Sequence variants of a minibinder against an NAD(P)-dependent oxidoreductase

The target was an NAD(P)-dependent oxidoreductase, represented by this sequence: MNGEDHYFQLWQTNAIGTKNILRLQEKYNFKMCFTSSSEIYGDWKGLMSEDVPDQNPINQLNDYAISKWVNEMQIINSTARFNTETVRVRLFNTYGPGEYYSPYRSVICQFVYRALHNMPYTVYLDHHRTSSYVDDTVRTLANICKPQYFRPGEVYNIAGNEYHDIKTISDMILSYLGKDDKEITYQTFEKHNTGDKKGDLTKAQNHLDHQPTVKLTDGIPLTIEWQKTIYGI

The starting minibinder had this sequence: GVKVEKDGNMRFVTVYDKDGNIVLIIVFDTDSDDDDLDEYQEKLNDIFANYPDKTEEEKDELQDKLMDVFEKLLGIN

All structures and binding effects described here were computed, and none was measured.

The first variant, V23I with D29G, underperformed the starting sequence in silico. On the binder's third strand, D29 had formed a salt bridge with target K68 and hydrogen bonds with target Y64 and T35, none of which glycine retained. Position 23 also lost its backbone hydrogen bond to target K31, so either mutation could have contributed.

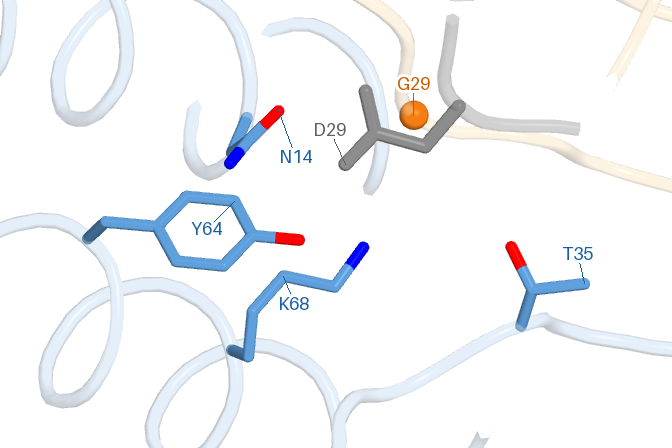
D29G near target T35, Y64 and K68, with the old side chain in gray, the new residue in orange and target residues in blue. Dashes in these pictures mark polar contacts in a single prediction; a bond that most other predictions lack is treated as absent in the text.

Combining V27I, D29Y and N77Q also lowered computed binding. V27 had paired with the target backbone at C33 and T35, while the terminal N77 had no steady partner. Crowding along the strand or loss of the charge at position 29 may have mattered, but the variant could not be placed reliably on the target.

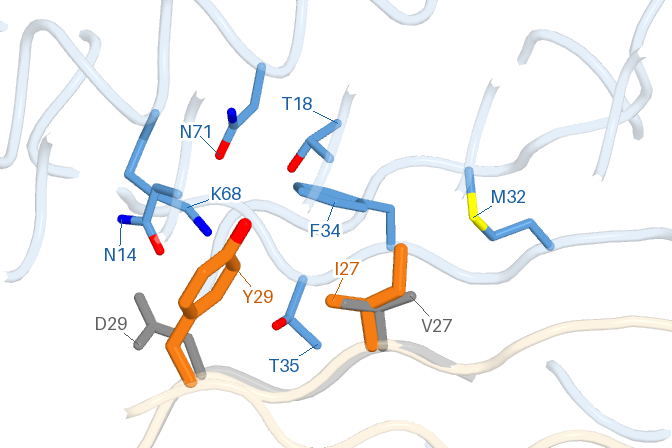
V27I and D29Y laid onto the earlier pose, near target M32, F34, T35 and K68.

A variant carrying V23D, L62M and I76F was predicted to bind far more tightly and became the parent sequence. In the binder's C-terminal loop, I76 had rested against target T94, G98 and V134, and the larger phenylalanine additionally reached target Y95, G96 and E99. D23 kept the backbone bond to target K31, and M62, in the second helix, made no steady contact. Fuller coverage of the target loop was thus the likeliest explanation, although I76F was not tested alone.

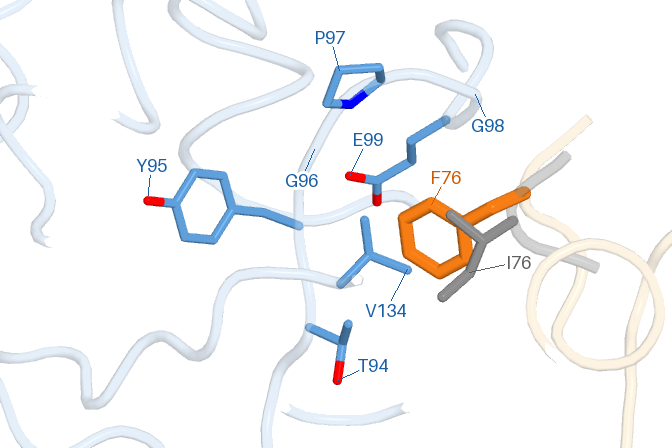
I76F beside target residues T94 to E99 and V134.

Computed binding went up again with D29E and E71A, and both were carried forward. The longer glutamate preserved the bonds to target Y64 and K68 while also lying against that tyrosine. In the second helix, alanine gave up most contact with target V134 and V138 but removed a negative charge near target D135. Better reach, relief of repulsion or both could account for the gain.

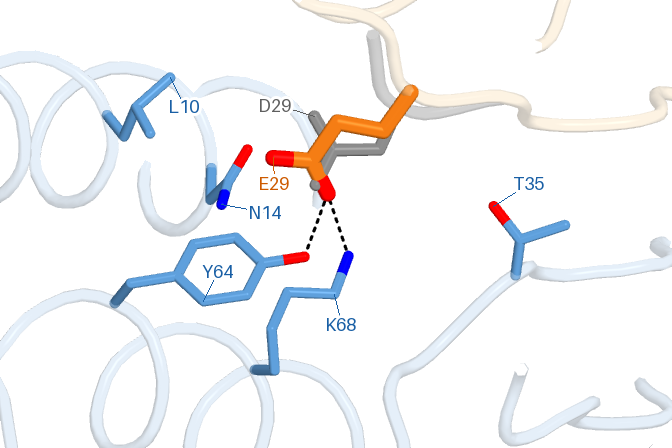
D29E near target T35, Y64 and K68.

I26M with Q63L left computed binding about the same, and the parent sequence was retained. Methionine occupied the same strand position against target C33 and C145. In the second helix, leucine forfeited hydrogen bonds to target N143, K146 and the R139 backbone, suggesting that these offered little net benefit.

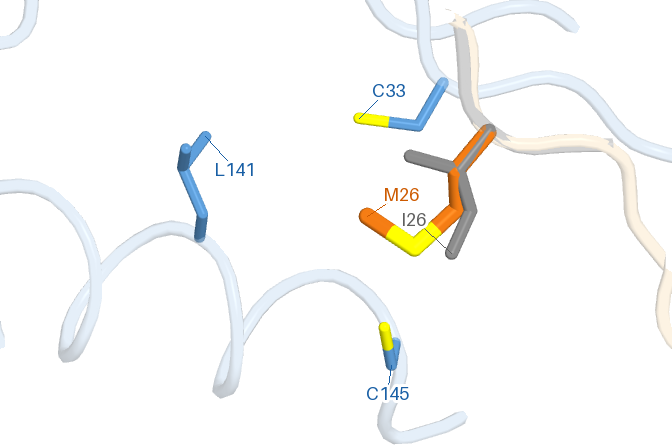
I26M near target C33, L141 and C145.

Together, I25T, D31P and G75A were predicted to weaken binding. T25 kept the strand pairing but set a polar group against hydrophobic target I21 and F30. P31 may have constrained its loop, whereas A75 gained a backbone hydrogen bond to target R105. The cost could not be assigned to one mutation.

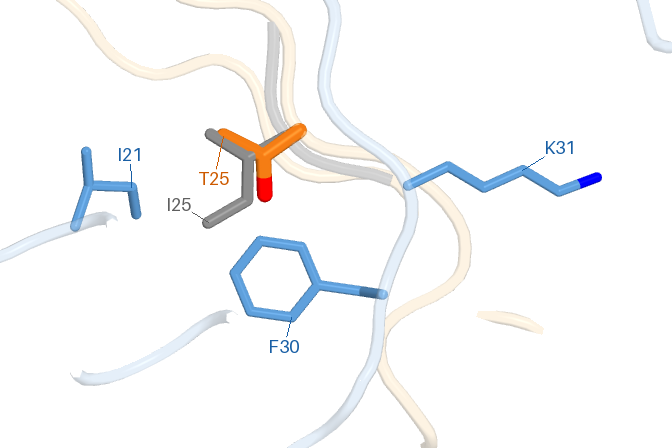
I25T near target I21, F30 and K31.

The variant with L24P and E29A was far less likely to bind, by the model. Alanine lost the bonds to target Y64 and K68, and position 24 moved from target K31 and M32 to P147. The flanking binder residues D23 and I25 each lost a backbone hydrogen bond. Proline lacks an amide hydrogen and fits strands poorly, so it plausibly disturbed the pairing.

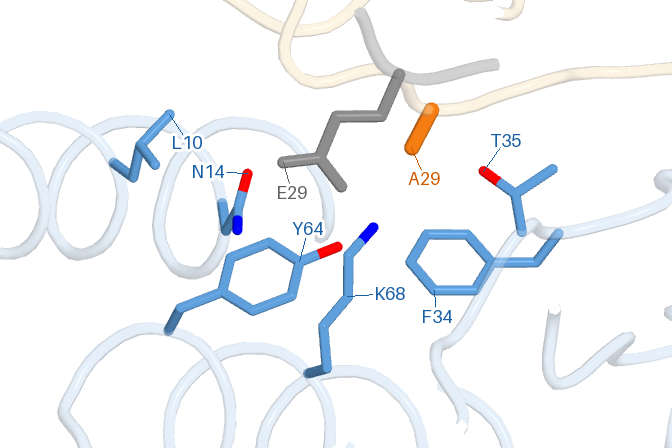
E29A near target F34, T35, Y64 and K68.

E29K with G75S sent computed binding sharply down. Lysine placed a positive charge near target K68, and both the salt bridge and the hydrogen bond to target Y64 disappeared. S75 gained a backbone bond to target R105, but neighbouring F76 and N77 lost interactions with target G96 and G98, respectively. Charge reversal was a likely cause, possibly compounded by the loss of a flexible glycine.

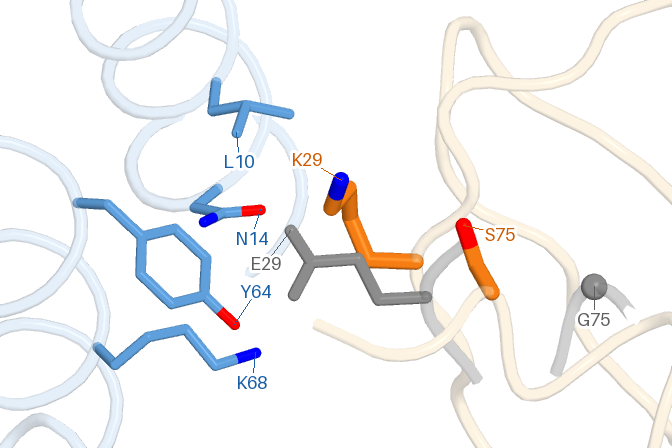
The E29K and G75S variant, shown near target N14, Y64 and K68.

The single mutation K59F outperformed the parent sequence in silico and was adopted. Lysine in the second helix had made no lasting contact, whereas phenylalanine lay against target K146 and P147, whose aliphatic portions probably suited its ring. Binder L24 and Y51 also gained contacts with target C145.

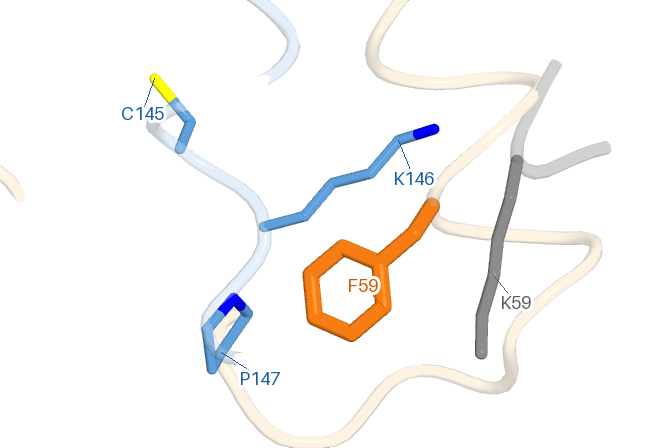
K59F near target C145, K146 and P147, with the old binder laid onto the new pose.

M10Y made little difference to computed binding and was not kept. On the second strand, methionine had covered target T13 and G17. Tyrosine instead met target N14 and hydrogen-bonded to target N71, while binder N9 lost contact with target L10, in an apparently even exchange.

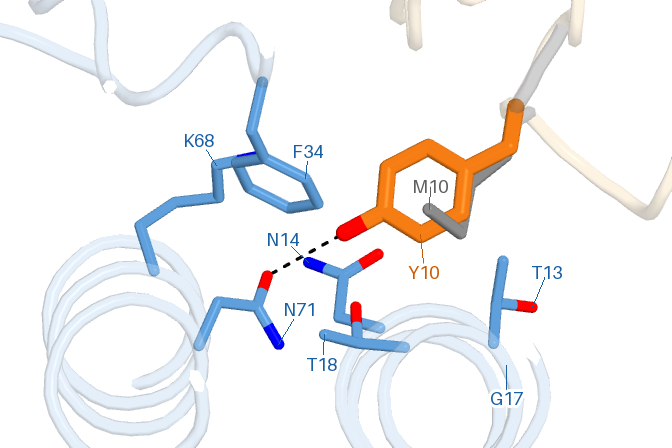
M10Y near target T13, N14, G17 and N71.

With F76Y, the design was about as likely to bind, by the model, so phenylalanine stayed. Tyrosine retained most of the ring contacts and added a hydrogen bond to the backbone of target T94. The aromatic ring seemed to matter more than the hydroxyl.

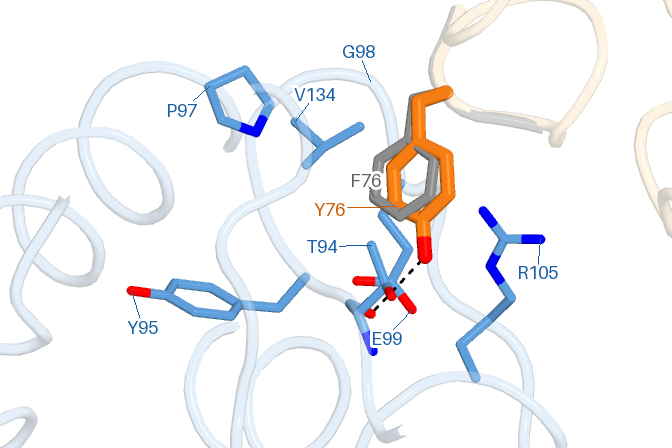
F76Y near target T94, Y95, G98, E99 and V134.

D7S was likewise neutral in silico and was set aside. This first-strand aspartate had only grazed target T13 and G17, and serine remained similarly peripheral, leaving little to gain or lose.

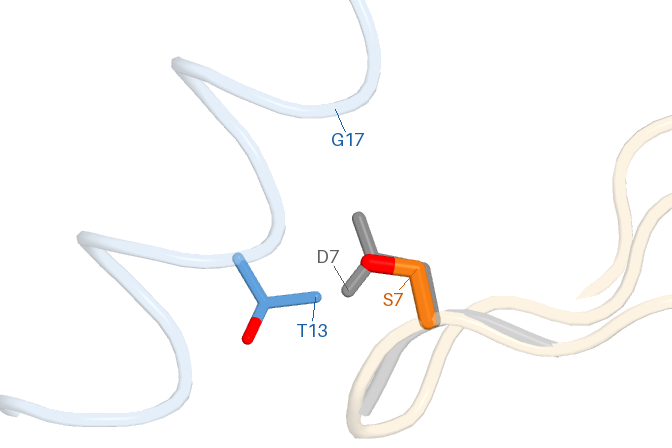
D7S near target T13 and G17.

Pairing L24S with D31E left predicted binding essentially level, and the parent sequence stood. Serine kept contact with target K31 but not M32 or C145, and binder I26 lost its packing as well. In the loop after the strand, E31 formed a hydrogen bond to target H6 and leaned on target R105, which may have compensated.

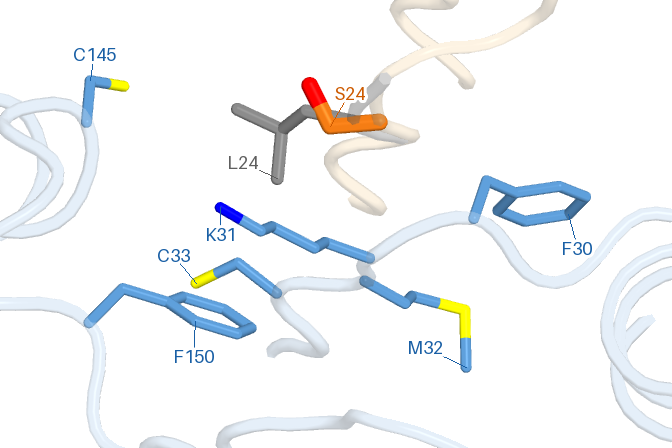
L24S near target K31, M32 and C145.

A variant with L24Y, I25Q and F59D was predicted to bind more weakly. D59 formed a salt bridge with target K146, but the ring contacts were lost, as was the existing bridge from binder D60 to that lysine. Q25 kept its backbone bonds without reaching target I21, and Y24 lost target M32. Reduced hydrophobic packing was a reasonable explanation, though the mutations were not separated.

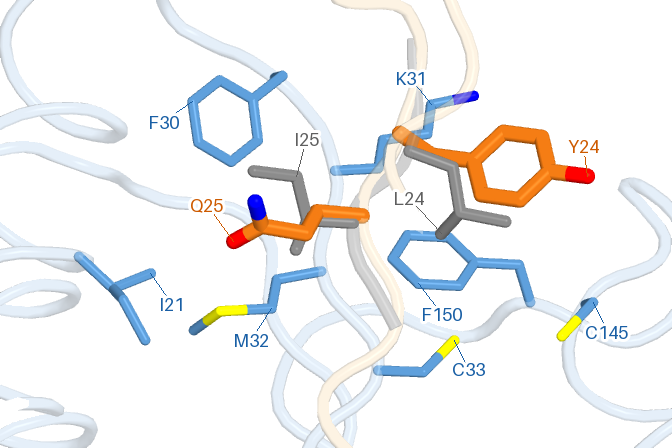
I25Q and L24Y near target I21, F30, K31, M32 and C145.

F70Y performed about as well as the parent sequence in silico and was not adopted. The ring, on the second helix, still sat against target V138, L141 and A142. Target C145 lost contact with this position and with binder L24, I26 and M62, and the contacts did not explain why that cost so little.

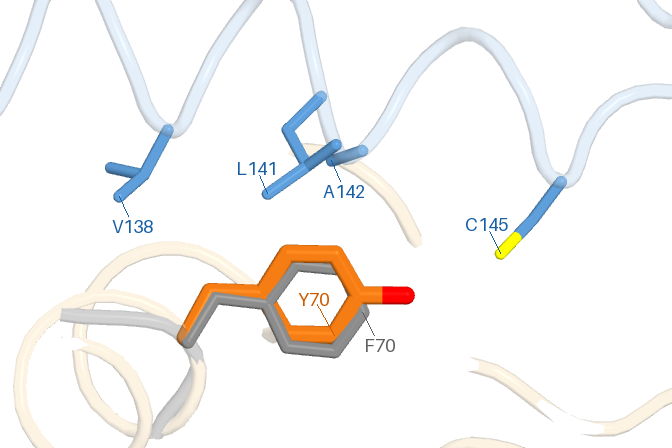
F70Y near target V138, L141, A142 and C145.

Computed binding went down with F28Y, S32T and F76V. Y28 gained packing against target T35, and T32 remained marginal. Valine, however, only brushed target G98 and E99 in the loop that phenylalanine had covered broadly. This agreed with a preference for a large ring at position 76, although binder I26 and L74 also lost contacts.

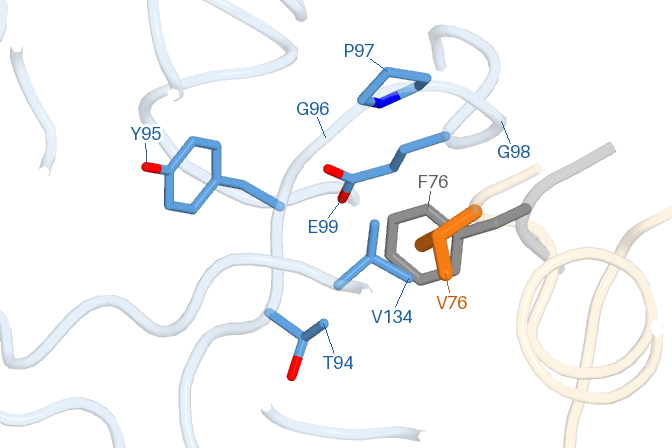
F76V beside target residues T94 to E99 and V134.

The best design overall carried V23D, D29E, K59F, L62M, E71A and I76F. It had a confidently modelled interface and was predicted to bind far more tightly than the starting design. Its sequence was: GVKVEKDGNMRFVTVYDKDGNIDLIIVFETDSDDDDLDEYQEKLNDIFANYPDKTEEEFDEMQDKLMDVFAKLLGFN

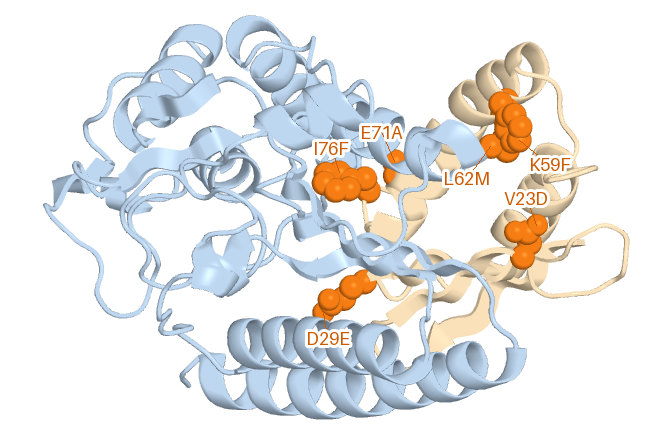
The final complex, with the target in pale blue, the binder in pale orange and side chains that differ from the start as orange spheres.

Taken together, the predictions favored a binder whose third strand paired with target K31 to T35, with a hydrophobic residue at position 25 facing target I21 and F30 and an acidic residue at position 29 reaching target Y64 and K68. They also favored phenylalanine at position 59 against target K146 and P147, and either phenylalanine or tyrosine at position 76 across the target loop from T94 to E99. Both rings were accepted at position 70 against the target helix, and the best design had a small, neutral residue at position 71, where glutamate had approached target D135. The changes to avoid, each inferred from variants with several mutations, were proline in the pairing strand, loss or reversal of the charge at position 29, polar residues at position 25, replacement of binder G75, and smaller aliphatic side chains at position 76.